Scientist: The target is UDP-N-acetylglucosamine transferase subunit ALG13 from Aphidomorpha: MSTKSVFVTVGTTKFDELITSVTEDCVLEALKRKGYTSMTIQIGNGTFIIKPSNIVKISSYKFKSDIGLDMRNSDLVISHGGAGSIMQALDYGKPLLVVVNEKLMNNHQYELAEKLYKEKYLYYTTCKNLCNILENSDFSLLNSIKIDNSHKICKQIEYFFNV

The starting nanobody, numbered sequentially, is: EVQLVESGGGVVQPGGSLRLSCAASGFTISNYFLYWYRQAAGIERELIAAIFLVGITSYVDSVKGRFTISRDNSENTMYLQMNSLRAEDTGLYYCATMSSNSEAFRPDYWGQGTLVTVSS

Computed backbone of the complex, before any changes:
Amino acid sequence: MSTKSVFVTVGTTKFDELITSVTEDCVLEALKRKGYTSMTIQIGNGTFIIKPSNIVKISSYKFKSDIGLDMRNSDLVISHGGAGSIMQALDYGKPLLVVVNEKLMNNHQYELAEKLYKEKYLYYTTCKNLCNILENSDFSLLNSIKIDNSHKICKQIEYFFNV
Amino acid sequence: EVQLVESGGGVVQPGGSLRLSCAASGFTISNYFLYWYRQAAGIERELIAAIFLVGITSYVDSVKGRFTISRDNSENTMYLQMNSLRAEDTGLYYCATMSSNSEAFRPDYWGQGTLVTVSS
């Protein structure tokens, strides 16, 4: 049986608000309507205890030696605003939704997310707007990194490397 | 302990070629984004080449077509092939890496640099 899957990651940070938000029924129902049947959540340093769901099959873990495998095997990545996670998802050609952590308020993360959003490489949102963006966004419209567009996305990233 | 060690720098005439190597120890490069930076005298370091996990590469305009970045995960080493060298390519060349766990857009590890001098 072919399944579509979501991978949620917070890297090595604690972002329990994202973990709570992605497990709300509104979000899970929106994902189910879009054809997703499973969600794997990498919690990082978070402490929120995830309850099972009848809507979408949820699994979770704090850390793995190869979280990149879970990302490569997914059909959608929902990530915090960490530089490494964003670059990894884009490098793997995955549809990407970035959820910015308003408590950290880092202008560089918002600025990069906005630039990549304008070029259609990702969507970004906050935890409060997560259900709405998942219901109303078409992730098939996002560009992926390929030979013919790689230098355009690389130039956006080069701007933020402080060279 | 974690190290990046560049080698292959030297003195070369304009139009010549050099191949820089950057050997990693204490970690594996296979899950890292890899970069070469260049620093000319009196100028800030500039990113000149990048190679991603799946082999996508990027170059600044001044080296595009002349320089080629590559990686060899089995040897835990990255390379920079420099062809058609010009006097303005003179500088200290650094390799750098960034992991998928980095929160900021800056390299995690840096080499010590290898000097390239292009002079007639």

Colleague: All structures and outcomes here are computed predictions, with no experimental confirmation.

Scientist: The first trial is Ser102Leu in the binder's CDR3, where serine makes backbone hydrogen bonds to target Ala83 and Gly84. What happens?

Colleague: It is predicted to bind far more weakly, so the starting design remains our reference. No reliable pose emerges; perhaps leucine cannot fit where the backbones meet.

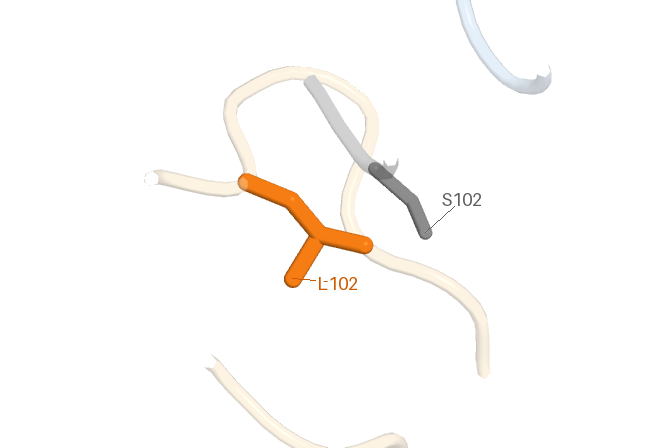
Ser102Leu is overlaid on the earlier pose, old side chain gray and new orange, with no target residue (blue elsewhere) near enough to draw. Here and below, any dashes link polar atoms that lie close in one sampled model; only those that persist from model to model count as bonds in the text.

Scientist: And Tyr59Asp with Phe105Ser? Tyr59 has no consistent contact, while Phe105 lies against target Ala83, Met87, Leu112 and Phe161.

Colleague: The pair underperforms badly in silico and cannot be placed reliably. Serine probably leaves that hydrophobic patch uncovered, although either mutation could be responsible.

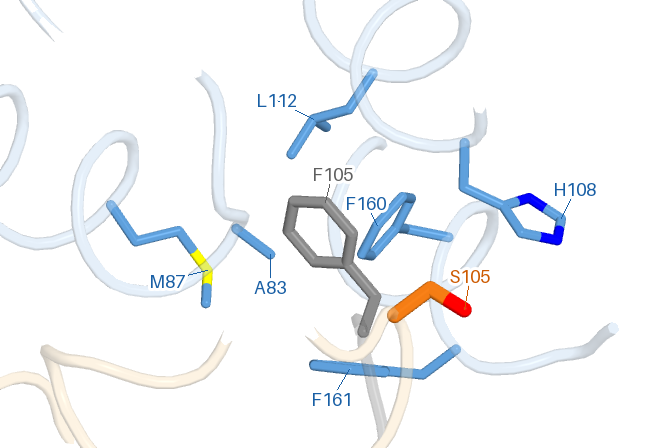
Phe105Ser is shown with target Ala83, Met87, Leu112 and Phe161.

Scientist: What about Tyr59Phe and Phe105Tyr at those same positions?

Colleague: They are expected to hurt. The pose is again uncertain, but the patch may tolerate a buried hydroxyl poorly.

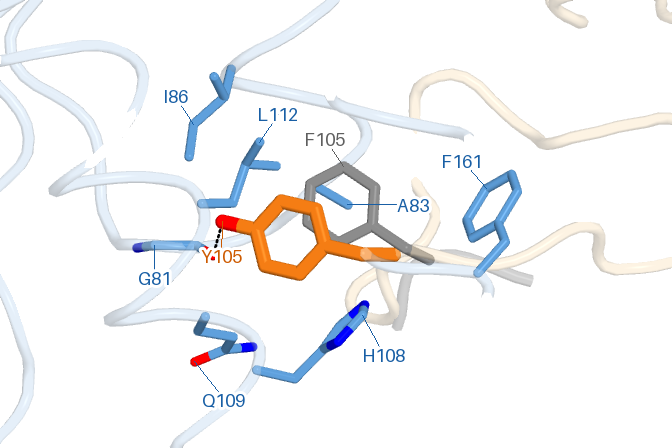
Phe105Tyr is shown with target Ala83, Leu112 and Phe161.

Scientist: Next come Ile56Leu and Ala104Glu. Ile56, in CDR2, touches target Ile145, and Ala104 grazes target Ala83.

Colleague: This design is predicted to bind more tightly and becomes the reference. Leu56 reaches both Ile145 and Ile147 on the target, while Glu104 still only grazes Ala83. Broader hydrophobic contact may explain it, though neither mutation is isolated.

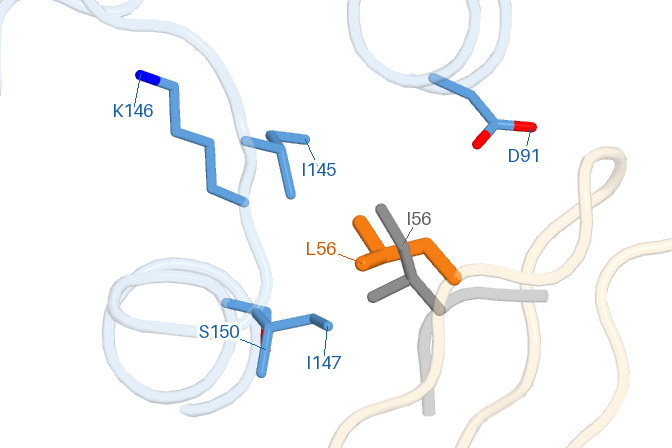
Ile56Leu appears beside target Ile145 and Ile147.

Scientist: How does Arg106Tyr fare? This CDR3 arginine just brushes target Phe161.

Colleague: It is predicted to be harmful. Tyrosine skims target Phe161 and Val163, and binder Glu104 gains a hydrogen bond to target Asn106. These contacts don't explain the loss.

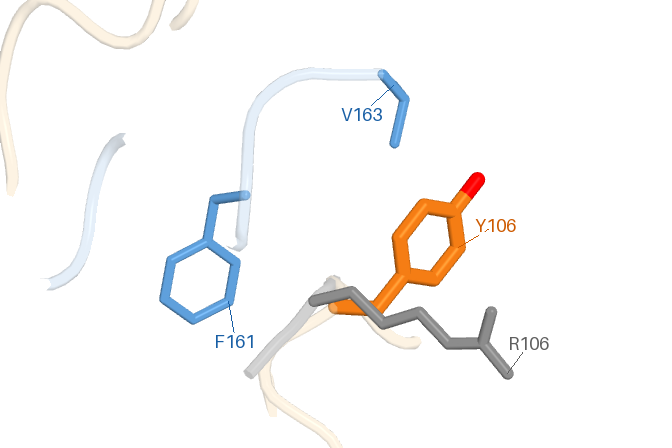
Arg106Tyr appears with target Phe161 and Val163.

Scientist: And Tyr35Ile with Ser58Gln? The originals rest on target Phe161 and Cys154, respectively.

Colleague: They are predicted to be harmless but no better, so the reference stays. Both replacements keep those partners, suggesting some tolerance here.

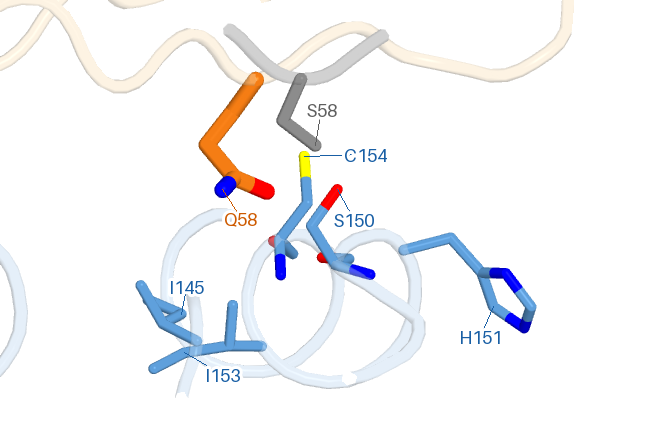
Ser58Gln is drawn with target Ser150, His151 and Cys154.

Scientist: Take Phe33Ile in CDR1 and Phe52Lys in CDR2. Both rings touch target Met87; the first also meets Gln88, the second Asp91.

Colleague: Together they are predicted to destabilize the complex greatly. No dependable pose results, but the two rings plausibly cover the methionine in a way these replacements cannot.

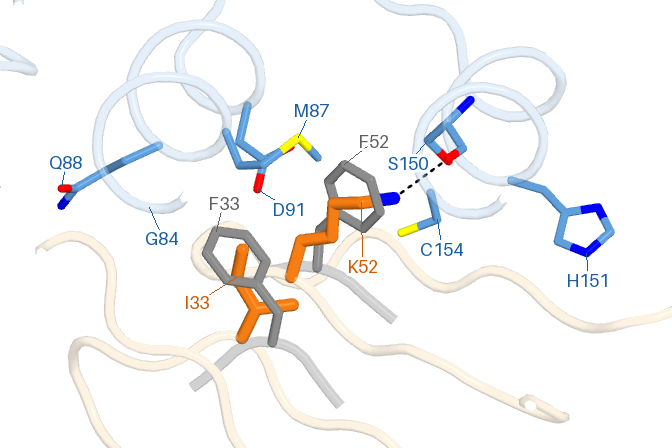
Phe52Lys and Phe33Ile are shown with target Met87, Gln88 and Asp91.

Scientist: What does Glu103Asp do? This CDR3 glutamate contacts target Thr13 and His80, and hydrogen-bonds to His80 and, through its backbone, Ala83 and Gln109.

Colleague: It is predicted to bind more weakly. Aspartate keeps the His80 and Ala83 bonds but loses the packing and the Gln109 bond. Despite having the same charge, it is probably one carbon too short.

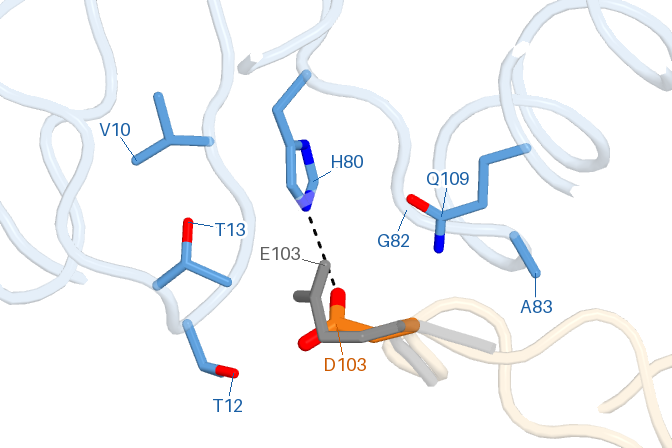
Glu103Asp is shown among target Thr13, His80, Ala83 and Gln109.

Scientist: And Glu104Pro, where the glutamate only grazes target Ala83?

Colleague: It is expected to hurt greatly, and no trustworthy pose remains. Proline restricts the backbone and lacks an amide hydrogen, so it may distort the loop that carries the neighboring hydrogen bonds.

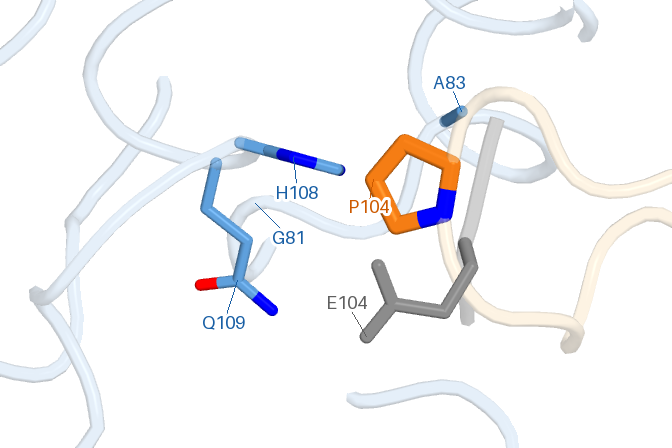
Glu104Pro appears with target Ala83, His108 and Gln109.

Scientist: Next are Val54Arg and Met98Phe. Val54, in CDR2, contacts target Asp91 and Tyr92; Met98, in CDR3, contacts target Ala83, Met87 and Phe161.

Colleague: Predicted binding is about unchanged, and neither is kept. Arg54 forms a salt bridge with Asp91, while Phe98 trades Met87 and Phe161 for target Gly84. A gain and a loss might cancel.

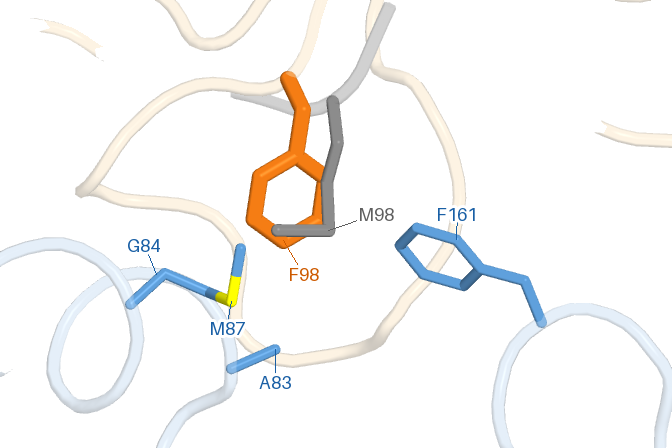
Met98Phe is drawn with target Ala83, Gly84, Met87 and Phe161.

Scientist: How about Ser100Thr with Arg106Gly? Ser100 lightly touches target Gly84, Ser85 and Gln88, and Arg106 brushes target Phe161.

Colleague: The pair outperforms the reference in silico and replaces it. Thr100 makes a backbone hydrogen bond with Ser85 and rests against Gln88. Binder Tyr37 and Trp110 pick up target Val163, although several contacts with Phe161 disappear. Threonine's added methyl, glycine's flexibility or both may reseat the loop.

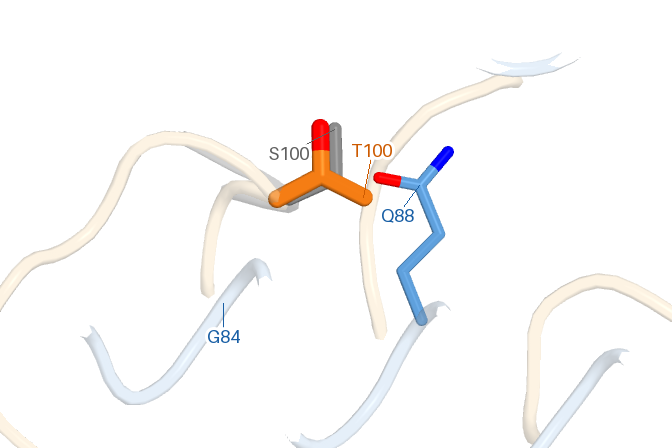
Ser100Thr appears beside target Gly84 and Gln88.

Scientist: Then Gly106Glu? The glycine has only a glancing contact with target Phe161.

Colleague: It underperforms in silico. Glutamate adds no contact, and the binder loses the new packing against target Val163. Its bulk or charge may shift the loop.

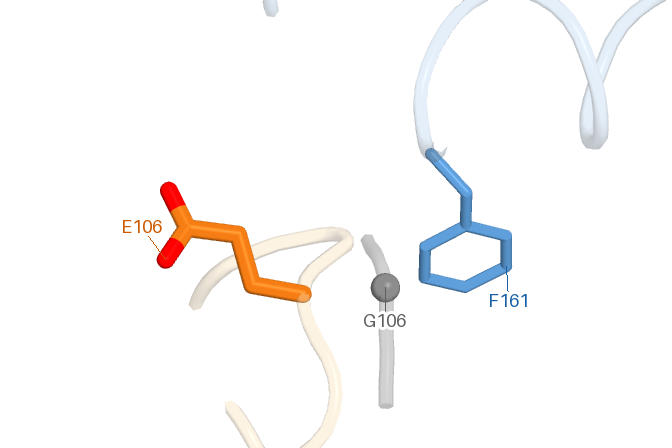
Gly106Glu is shown with target Phe161.

Scientist: What about Val54Ser alone? Valine leans on target Tyr92, and its backbone hydrogen-bonds to target Asp91.

Colleague: It is predicted to stabilize the complex and is carried forward. Serine gives up the Tyr92 packing but adds a side-chain hydrogen bond to Asp91. A small hydroxyl donor seems to suit that carboxylate.

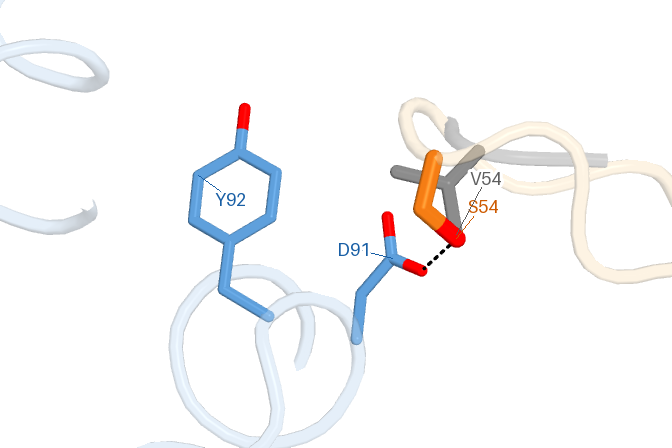
Val54Ser is drawn beside target Asp91 and Tyr92.

Scientist: Now Ser54Lys with Glu103Thr. Ser54 bonds to target Asp91, and Glu103 engages target Thr13, His80 and Ala83.

Colleague: This variant is predicted to bind far more weakly. Lysine lies against target Asp91 and Tyr92 without serine's side-chain bond, and Thr103 retains only faint contacts. Given the aspartate result, shortening residue 103 probably contributes.

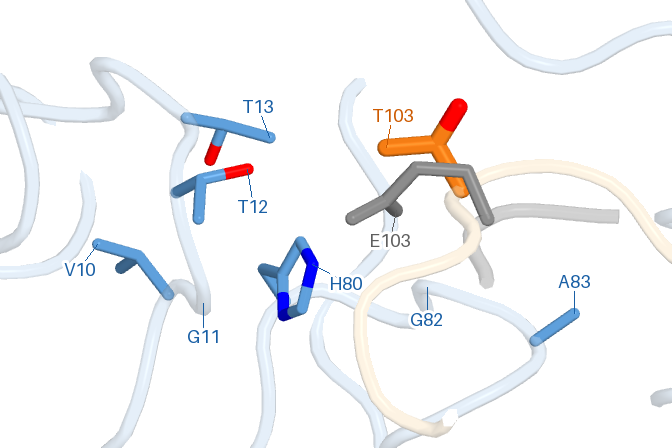
Glu103Thr is shown with target Thr13, His80 and Ala83.

Scientist: And Ser54Thr with Phe105Leu? Ser54 bonds to target Asp91, while Phe105 now touches target Ala83, Ile86, Met87, Leu112, Ile157 and Phe161.

Colleague: They are expected to help, and both enter the reference. Thr54 keeps both Asp91 bonds and adds packing against target Asp91 and Tyr92. Leu105 settles against target Ala83, Ile157, Phe160 and Phe161. Threonine may combine serine's hydroxyl with valine's shape, and leucine may fit better despite touching less, but the credit cannot be divided.

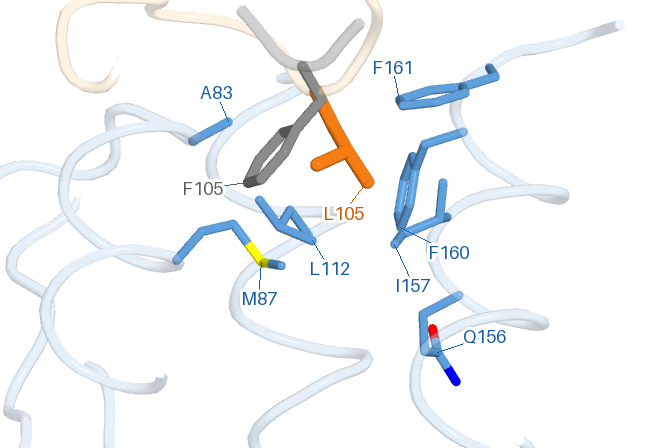
Phe105Leu appears among target Ala83, Ile157, Phe160 and Phe161.

Scientist: Starting from those contacts, what do Thr54Arg and Leu105Phe do?

Colleague: They are predicted to destabilize the complex. Arg54 lacks threonine's side-chain bond to target Asp91 and forms no salt bridge this time. Phe105 regains its earlier partners, but binder Glu103 and Glu104 lose hydrogen bonds to target Gln109 and His108. Either mutation could be the cause.

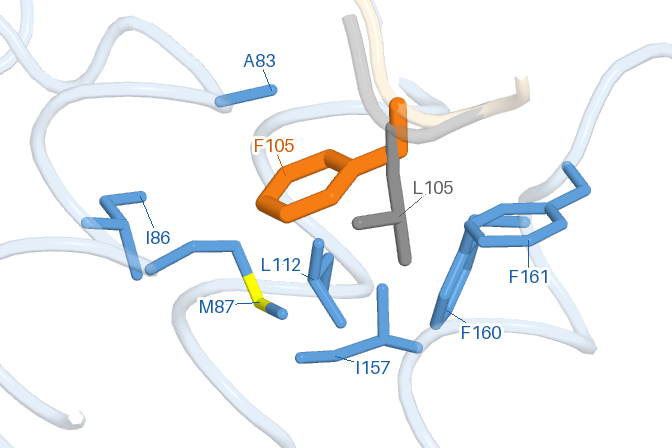
Leu105Phe is drawn with target Ile86, Met87, Leu112 and Phe161.

Scientist: What if Leu105Phe comes with Glu104Ser? Leucine sits in the hydrophobic patch, and Glu104 now touches and hydrogen-bonds to target His108.

Colleague: That is predicted to be harmful. Ser104 loses His108, and Phe105 touches target Gln109 and Leu112 in place of Ile157 and Phe161. Both returns to phenylalanine point toward leucine, though each includes a second mutation.

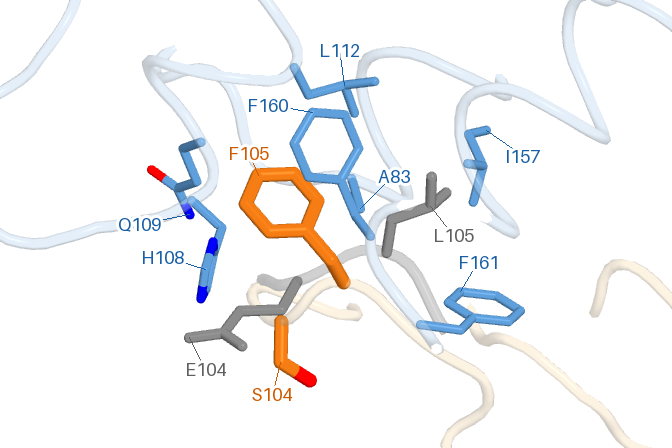
Leu105Phe and Glu104Ser are shown with target His108, Gln109, Leu112 and Phe160.

Scientist: And Leu56Glu, where leucine lies on target Ile145 and Ile147?

Colleague: It is predicted to bind more weakly. Glutamate keeps Ile147, loses Ile145 and sits near target Asp91, so charge repulsion probably compounds the loss of hydrophobic contact.

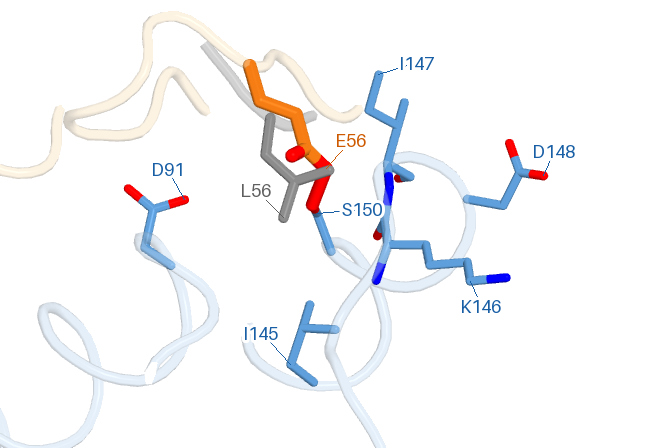
Leu56Glu appears with target Asp91, Ile145 and Ile147.

Scientist: Which design comes out best?

Colleague: The one carrying Val54Thr, Ile56Leu, Ser100Thr, Ala104Glu, Phe105Leu and Arg106Gly. It has a confidently modelled interface and is predicted to bind far more tightly than the start: EVQLVESGGGVVQPGGSLRLSCAASGFTISNYFLYWYRQAAGIERELIAAIFLTGLTSYVDSVKGRFTISRDNSENTMYLQMNSLRAEDTGLYYCATMSTNSEELGPDYWGQGTLVTVSS

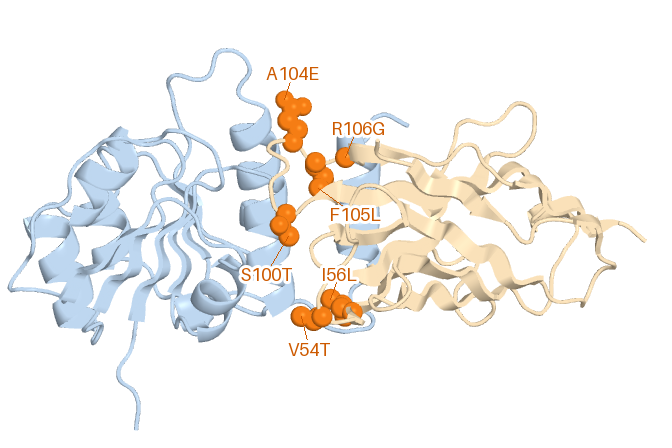
The whole final complex shows the target in pale blue, the binder in pale orange and the mutated side chains as orange spheres.

Scientist: So what does this target want from a binder?

Colleague: The predictions favor a CDR3 whose backbone pairs with target Ala83 through Ser85, using Thr100, a small Ser102 and a Glu103 long enough to pack against target Thr13 and His80. Binder Glu104 meets target His108, and position 105 favors a hydrophobic side chain, apparently leucine, against target Ile157, Phe160 and Phe161. Glycine suits position 106.

Elsewhere on the binder, they favor Phe33 and Phe52 over target Met87, serine or threonine at 54 for target Asp91, and leucine at 56 for target Ile145 and Ile147.

They argue against leucine at 102, shorter residues at 103, proline at 104, tyrosine or glutamate at 106, and negative charge at 56. Polar groups at 105 and removing both rings at 33 and 52 also look unfavorable, though that evidence comes only from paired mutations.